# Editing an antibody Fv against ribosomal protein bS20

The target is the bacterial small ribosomal subunit protein bS20: MPHNKSCKKRVKTNEVRRQRNAARGSRMRHTLRDSRTMVQGATEALGDEQLGQVQLTAALLDRMHSKGLIHRNKAARLKSRLVRQAAAAGKN

The starting antibody Fv is: VH: EVQLQQSGAELVKPGASVKLSCTASGFSTSYYLFHWVKQRPEKGLEWIGRILLDAGIIKYDPKFQDKATITADTSSNTAYLQLSSLTSEDTAVYYCAGRKGVSSAYWGQGTTLTVSS VL: DIQMTQSPASLSASVGETVTITCRASGNVNNYLAWYQQKQGKSPQLLVYNANKLADGVPSRFSGSGSGTQYSLKINSLQPEDFGSYYCQHYSGATNTFGGGTKLEIK

The predicted pose of the binder on its target:
């Protein structure tokens, strides 16, 4: 148990940070899932609105990396997979 | 703030090729959807094609598919429009436009291409 | 391929008048339609996107409406700076297409 003011403050601050990071991770996973579902469900080449969603997802992955919440390699891999799927949309 | 800077005016002979450029600045971290647009006074605005920068996802209007080649250099945030087998019909102002989704559009200043013997 | 038919091709009006420009698409564009303004010698500027949403900084005297294959741009109480050319553009599906344009001139 914390025995002084400094310890109690650090425990509270760490919990707030932990909660914030969990929310950010959940938002990332939801956004990425929505974009993958959109791309995988496409029957034709993507239009501007759908490409806009790909742009937003890529930007989110870049922000998650810049905040230190995912590793550089994970951000790159997730973007690369999404982009390859987007490029292949609508091909038989 | 995104700004698009296009290359300078070109005067070329019929039958030649030309490569126009469009460089984005004020870019943070987003893939950008770049469009190329042709304008002659009698025809208004004509969409040539687009590229999703970094991704290399390209689409052309069918009537430009044998005339235009869109490429990019992602390291310099530059899109290119190459026009081949130039004729007087290719004399026009060429714009690049960048989109962040569909709610924003940023336009370059235009590049005047004159095809003359 | 979806073609855009824009009308009228030219229009004369006075400051203070209200005008309407229309675009008809050869197929349903599902409100994926933009309106652009271009002043002589300048690059186009976005006015309306997704049929009825104003772009940032566009005065509220501009409004877009329509659905399916029929779309309109309305300009209430024309100002001197509103004269120029107007274009619709669809971005439904794989390609984009501009309408033929409307030149709005001072009467």
């Amino acid at each position: 148990m914390p025995h002084n003011k400094s310890c109690k403050k650090r425990v509270k601050t760490n919990e707030v940070r932990r909660q914030r990071n969990a929310a950010r991770g959940s938002r990332m996973r939801h956004t990425l899932r929505d974009s993958r579902t959109m791309v995988q469900g496409a029957t034709e080449a993507l239009g501007d609105e759908q490409l806009g969603q790909v742009q937003l997802t890529a930007a989110l992955l870049d922000r998650m990396h810049s905040k230190g919440l995912i590793h550089r390699n994970k951000a790159a891999r997730l973007k690369s997979r999404l982009v390859r799927q987007a490029a292949a949309a609508g091909k038989n | 703030e995104v700004q698009l800077q296009q290359s300078g005016a070109e005067l070329v002979k019929p039958g030649a090729s030309v490569k126009l450029s469009c460089t984005a600045s004020g870019f943070s971290t987003s893939y950008y959807l770049f469009h190329w647009v042709k304008q002659r006074p009698e025809k208004g605005l004509e969409w040539i094609g687009r590229i999703l920068l970094d991704a290399g996802i390209i689409k052309y209007d069918p009537k430009f598919q044998d005339k235009a080649t869109i490429t990019a250099d992602t390291s310099s945030n530059t899109a290119y429009l190459q026009l081949s087998s130039l004729t007087s019909e290719d004399t026009a102002v060429y714009y690049c436009a960048g989109r962040k989704g569909v709610s924003s559009a940023y336009w370059g200043q235009g590049t005047t291409l004159t095809v003359s013997s | 391929d979806i073609q855009m038919t824009q009308s009228p091709a030219s229009l004369s009006a006075s400051v203070g008048e209200t005008v309407t420009i229309t675009c008809r698409a050869s197929g349903n564009v599902n409100n994926y339609l933009a309106w652009y303004q271009q002043k002589q010698g300048k690059s186009p500027q976005l006015l309306v996107y997704n049929a009825n949403k104003l772009a940032d900084g566009v005065p509220s005297r501009f409004s877009g409406s329509g659905s399916g294959t029929q779309y309109s741009l309305k300009i209430n109480s024309l100002q001197p700076e509103d004269f120029g050319s107007y274009y619709c553009q669809h971005y439904s599906g794989a390609t984009n297409t501009f309408g033929g344009g409307t030149k709005l001139e001072i009467k």

The site is mostly helical, spanning target residues A45 to D62 along with V83, A86 and A87. Binder residues carry H: (heavy) or L: (light), target residues have no prefix, and numbering is sequential along each chain.

At the start, the acidic D48 forms a salt bridge with H:R50 and a hydrogen bond with L:N96, while H:L33, H:V102 and L:Y91 surround it. Q55 hydrogen-bonds to the backbones of H:Y31, H:R99 and H:G101. All structures and effects on binding described here come from computation, not from experiment.

## 1. H:Y31R and H:V102I

With H:Y31R and H:V102I, predicted binding is reduced. The arginine gives up tyrosine's Q55 bond and its packing against A58 and V83, and it sits near R63, where like charges may repel. H:I102 keeps contact with E49 but loses D48.

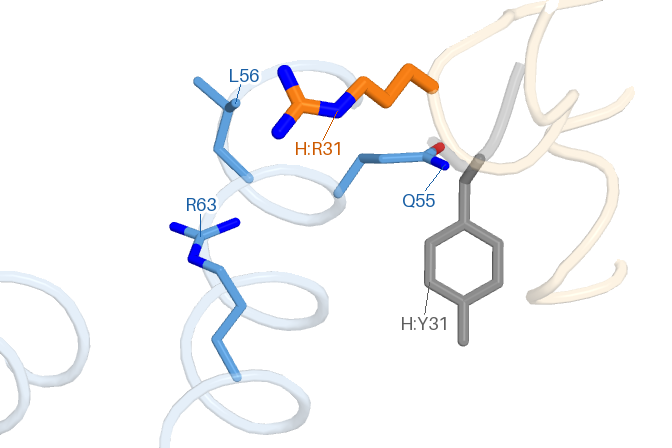
H:Y31R near Q55, L56 and R63, with the old side chain (overlaid on the new pose) gray, the new one orange and target residues blue. The close-ups each come from a single predicted structure, whose polar contacts are dashed; the description keeps to bonds found in a majority of the models.

## 2. H:G101L and L:Y91V

H:G101L with L:Y91V lowers predicted affinity. The valine still meets D48, but H:L101 loses the backbone bond to Q55, and neighbouring H:V102 stops packing against D48 and E49. This CDR-H3 loop may need glycine's small size or flexibility.

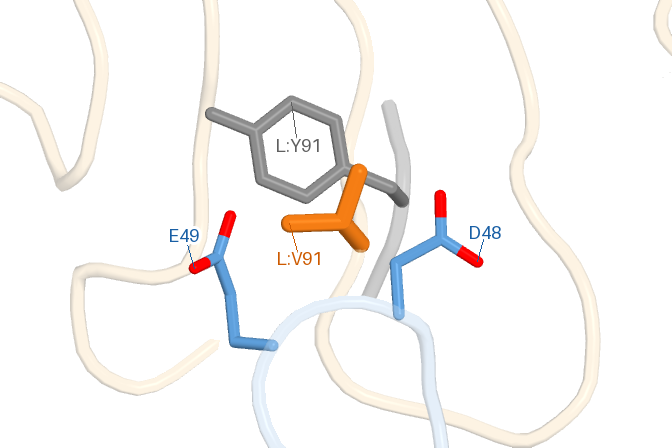
L:Y91V beside D48 and E49.

## 3. H:T29P, L:Y91Q and L:G93K

Combining H:T29P, L:Y91Q and L:G93K reduces predicted binding. Proline settles against A59, glutamine retains the D48 contact, and lysine gains a salt bridge to E44. The cost may lie elsewhere, as H:L52 loses its packing with Q55 and H:V102 with D48.

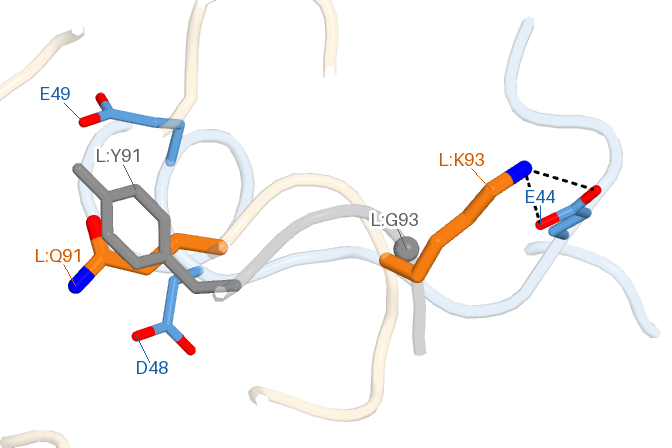
L:G93K and L:Y91Q with E44, D48 and E49.

## 4. H:Y31N and L:Y91E

After H:Y31N and L:Y91E, predicted affinity is much lower. The complex cannot be modelled reliably, so only the old contacts offer clues: two aromatic rings leave the interface, and a negative charge arrives where L:Y91 meets the acidic D48.

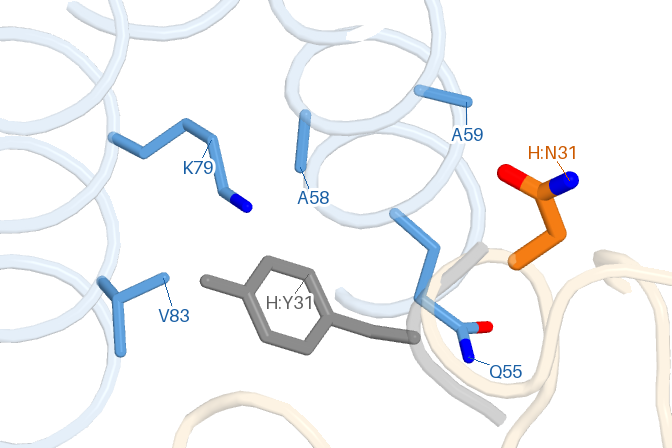
H:Y31N with Q55, A58 and V83.

## 5. H:Y31K, H:Y32V and H:L33I

The CDR-H1 edits H:Y31K, H:Y32V and H:L33I reduce predicted binding. Lysine preserves the backbone bond to Q55 but not the ring's contacts with A58 and V83. H:I33 holds L51 and trades D48 for Q55, while H:V32 stays peripheral. Lost packing is a plausible cause.

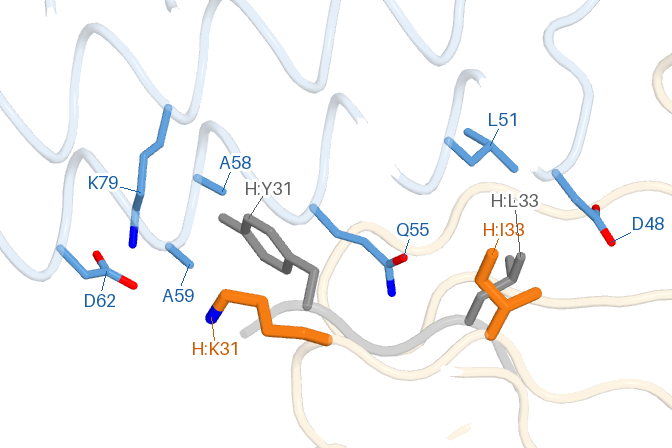
H:Y31K and H:L33I among D48, L51, Q55 and A58.

## 6. H:L52N and L:G93R

With H:L52N and L:G93R, predicted affinity is lower. Leucine rests against Q55, whereas asparagine finds no lasting contact. Arginine forms a salt bridge to E44, but the binder sits differently on the target, so the result is hard to assign to either edit.

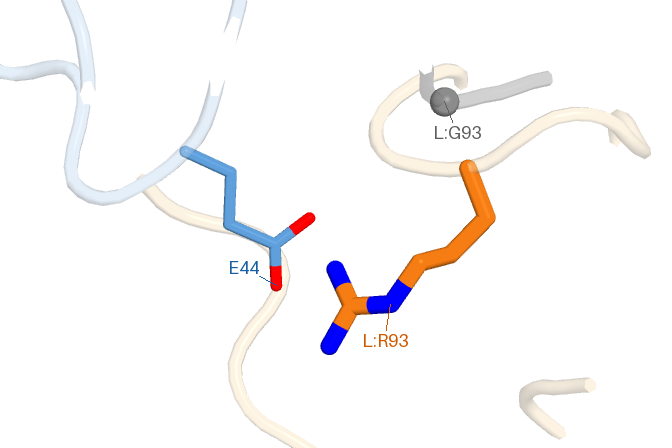
L:G93R and target E44.

## 7. H:Y31W, L:Y32M and L:Y91R

H:Y31W, L:Y32M and L:Y91R together reduce predicted binding. Tryptophan keeps tyrosine's contacts and adds K79. However, L:M32 and L:R91 only graze E49 and D48, where the tyrosines pack, and H:G101 loses its Q55 bond. These losses seem to outweigh the added contact.

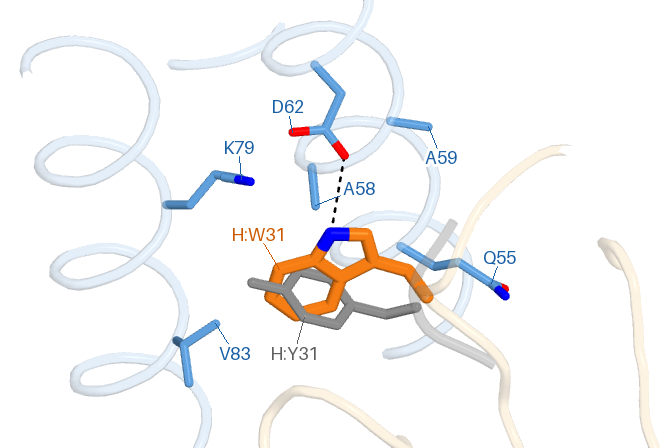
H:Y31W with Q55, A58, K79 and V83.

## 8. H:R99F and L:Y32L

With H:R99F and L:Y32L, predicted binding is improved, and this variant replaces the start as the running best. H:F99 keeps the backbone bond to Q55, and L:L32 still lies against E49. Elsewhere, L:N50 gains a hydrogen bond to E49 and H:I57 reaches L51, although H:R50 and H:L52 lose some packing. The benefit may be indirect, arising from how the surrounding residues settle.

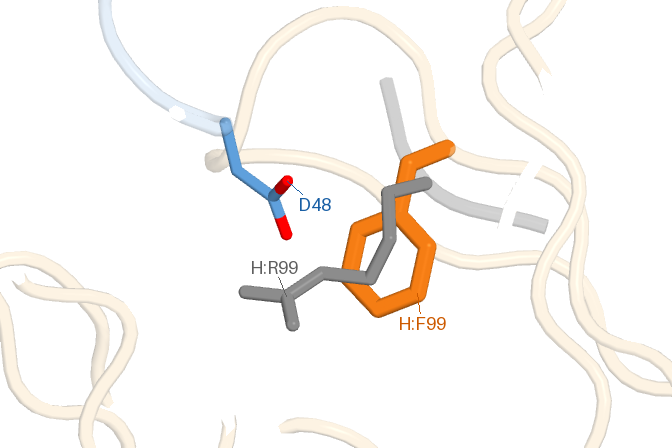
H:R99F and target D48.

## 9. H:L33E, H:R50K and H:V102G

H:L33E, H:R50K and H:V102G sharply reduce predicted binding, leaving no dependable model of the complex. All three positions border D48. Glutamate may repel it, lysine may not reproduce arginine's bonds to D48 and the L46 backbone, and glycine has no side chain to pack.

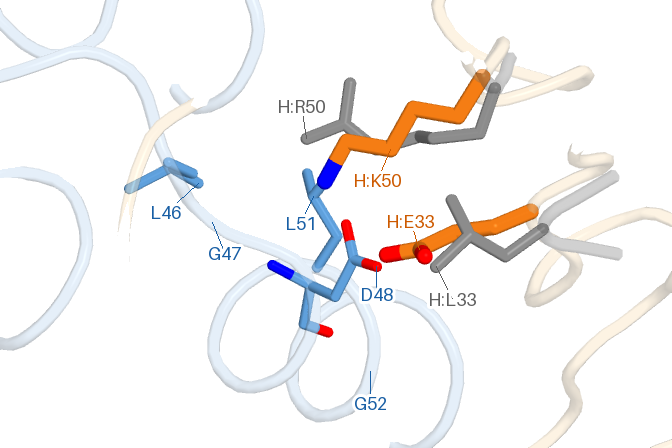
H:L33E and H:R50K, overlaid on the earlier pose, with L46, D48 and L51.

## 10. H:L33S and H:K100H

For H:L33S with H:K100H, predicted affinity is far lower, and the binder's placement is uncertain. H:K100 only brushes Q55, whereas H:L33 fits against D48 and L51, making the small, polar serine the likelier cause.

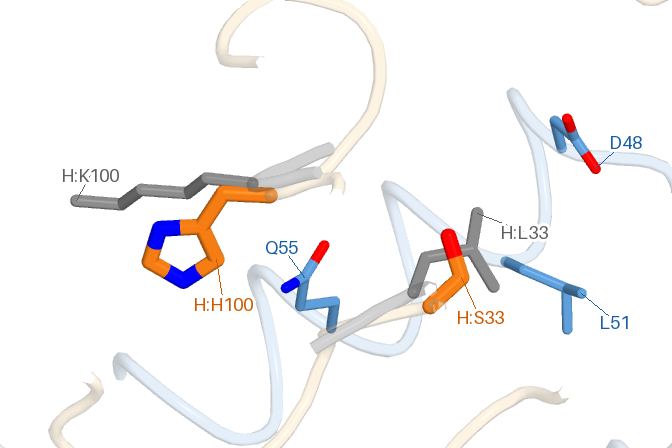
H:L33S and H:K100H, overlaid on the earlier pose, with D48, L51 and Q55.

## 11. H:T29L, H:S30D and L:L32W

Introducing H:T29L, H:S30D and L:L32W greatly reduces predicted binding. No reliable arrangement emerges. Leucine could crowd A59, aspartate could repel D62, or tryptophan could be too bulky beside E49; this trial cannot distinguish among them.

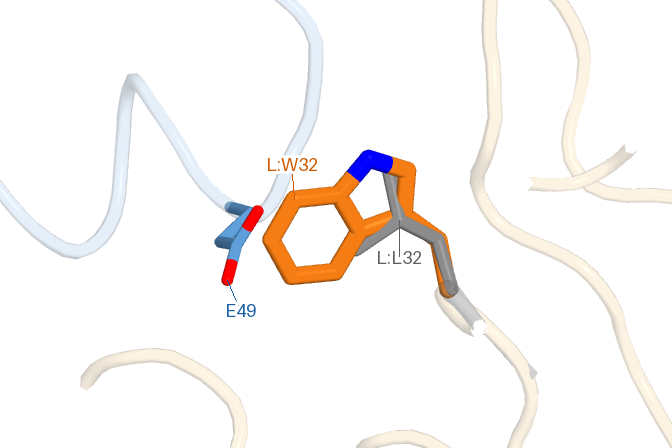
L:L32W, overlaid on the earlier pose, beside E49.

## 12. H:Y32N, H:L33Q and H:R50L

H:Y32N, H:L33Q and H:R50L give much lower predicted affinity, with no trustworthy structure. H:Y32 has little contact to lose, but H:L50 cannot form the D48 salt bridge, and H:Q33 would put a polar group beside hydrophobic L51.

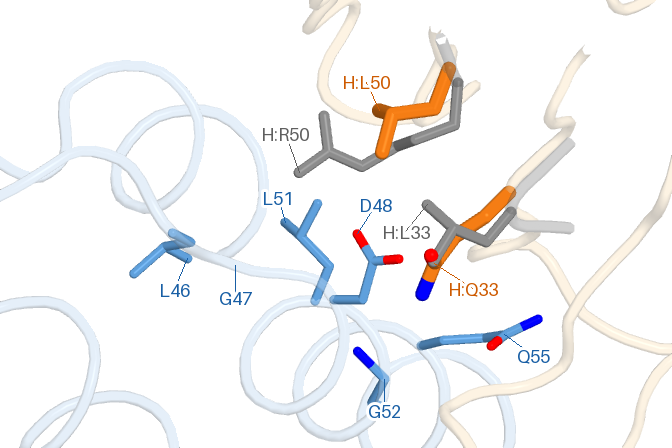
H:L33Q and H:R50L, overlaid on the earlier pose, with L46, D48 and L51.

## 13. H:H35R and H:R50F

With H:H35R and H:R50F, predicted binding is strongly reduced, and the bound geometry is unresolved. Phenylalanine removes the charged partner of D48. An arginine replacing H:H35, which only skims D48, apparently cannot stand in for it.

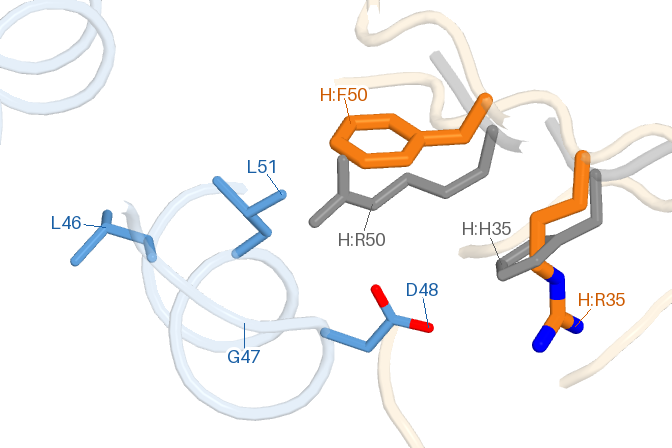
H:R50F and H:H35R, overlaid on the earlier pose, with L46, D48 and L51.

## 14. H:Y31N, H:G101V and L:Y91L

H:Y31N, H:G101V and L:Y91L leave predicted affinity far lower and the new contacts unknown. The edits remove rings that lie against Q55, A58 and D48, and branched valine may distort the backbone through which H:G101 binds Q55.

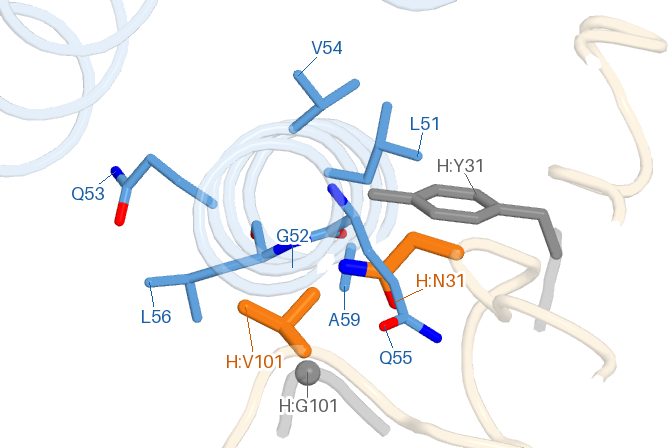
H:Y31N and H:G101V, overlaid on the earlier pose, with G52, Q55 and L56.

## 15. H:Y32L and H:K100I

With H:Y32L and H:K100I, predicted affinity is higher, and both edits join the running best. Both positions touch Q55 only lightly, before and after, and isoleucine also grazes L56. Elsewhere, H:R50 gains packing against D48 and L51, and L:A94 against A45. The edited residues' own contacts explain little, so the loops may simply seat better.

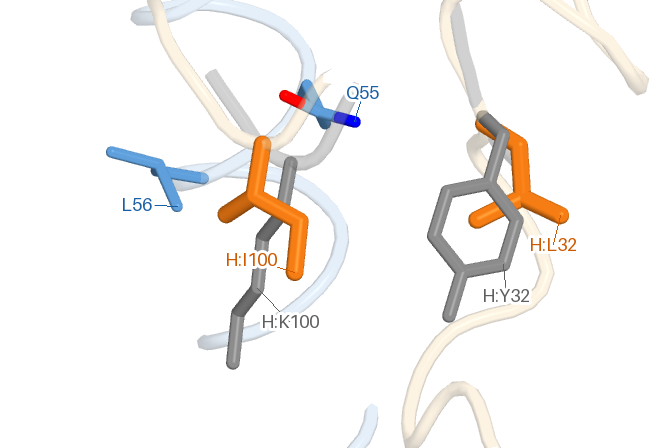
H:K100I and H:Y32L near Q55 and L56.

## 16. H:L52F and H:S103E

H:L52F and H:S103E leave predicted binding essentially unchanged, and neither is kept. Phenylalanine turns leucine's glancing contacts with V54 and Q55 into packing, while H:E103, like the serine, stays off the target. H:R50 loses its packing against D48, perhaps offsetting the gain.

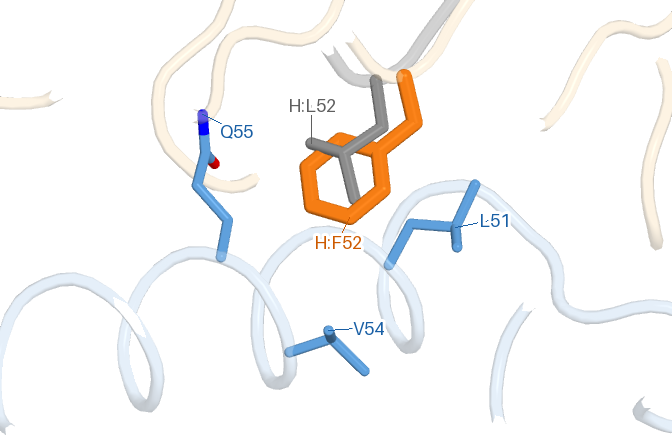
H:L52F with L51, V54 and Q55.

## 17. H:T29L and H:F99R

Pairing H:T29L with the reversion H:F99R lowers predicted affinity. Leucine loses threonine's faint contacts with A59 and D62, and H:R99 lacks the backbone bond to Q55. Arginine does make that bond in the starting design, so its effect seems to depend on its neighbours.

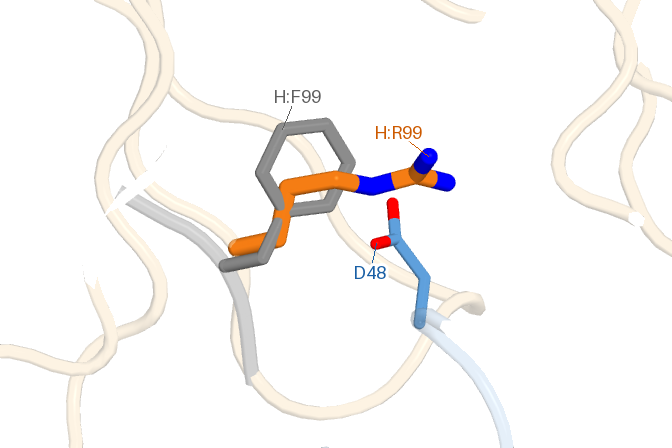
H:F99R and target D48.

## 18. H:Y31K, H:L52F and H:D54L

H:Y31K, H:L52F and H:D54L improve predicted binding, and all three enter the running best. Lysine gives up tyrosine's packing but keeps the Q55 backbone bond and gains a salt bridge to D62. H:F52 lies against V54 and Q55, and H:L54 reaches hydrophobic V83, where aspartate has no stable contact.

H:Y31K also appears in trial 5, without the salt bridge, and H:L52F in trial 16, and neither of those trials improves predicted binding. The surrounding residues probably matter, and no single edit can take the credit.

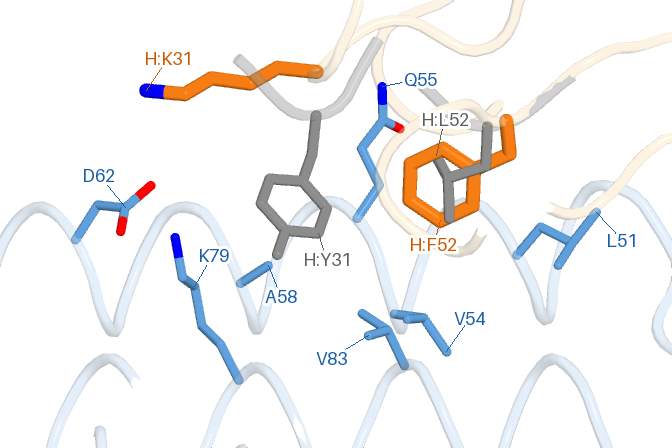
H:Y31K and H:L52F with V54, Q55, D62 and V83.

## The resulting design

The overall best is the design from trial 18: VH: EVQLQQSGAELVKPGASVKLSCTASGFSTSKLLFHWVKQRPEKGLEWIGRIFLLAGIIKYDPKFQDKATITADTSSNTAYLQLSSLTSEDTAVYYCAGFIGVSSAYWGQGTTLTVSS VL: DIQMTQSPASLSASVGETVTITCRASGNVNNLLAWYQQKQGKSPQLLVYNANKLADGVPSRFSGSGSGTQYSLKINSLQPEDFGSYYCQHYSGATNTFGGGTKLEIK

It carries H:Y31K, H:Y32L, H:L52F, H:D54L, H:R99F, H:K100I and L:Y32L. Its predicted affinity is much higher than that of the start, and its interface is modelled with confidence.

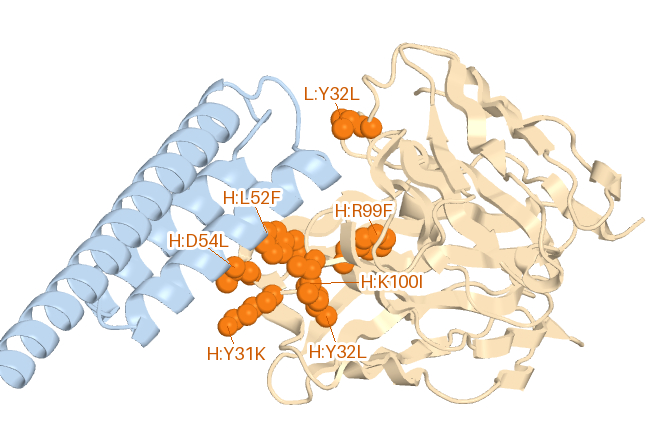
The whole final complex, with the target pale blue, the binder pale orange and side chains that differ from the start as orange spheres.

## What this target wants from a binder

The predictions favor two polar anchors. D48 takes a salt bridge from H:R50 and a hydrogen bond from L:N96, enclosed by aromatic L:Y91 and compact H:V102. Q55 takes backbone hydrogen bonds from H:K31, H:F99 and H:G101, so loop shape probably matters alongside side-chain chemistry.

Around these anchors, the predictions favor hydrophobic side chains: H:L33 against L51, H:F52 against V54, H:L54 and H:A55 against V83, H:I57 against A86 and A87, and L:L32 along E49. Heavy-chain position 31 can use tyrosine for packing or, in the final setting, lysine to pair with D62.

The predictions argue against replacing H:R50, H:G101 or L:Y91, and against making H:L33 polar. Every variant that does so has lower predicted affinity, although each also carries other edits. They likewise give no support to reaching for E44 from light-chain position 93 when contacts around D48 or Q55 are lost in the same design.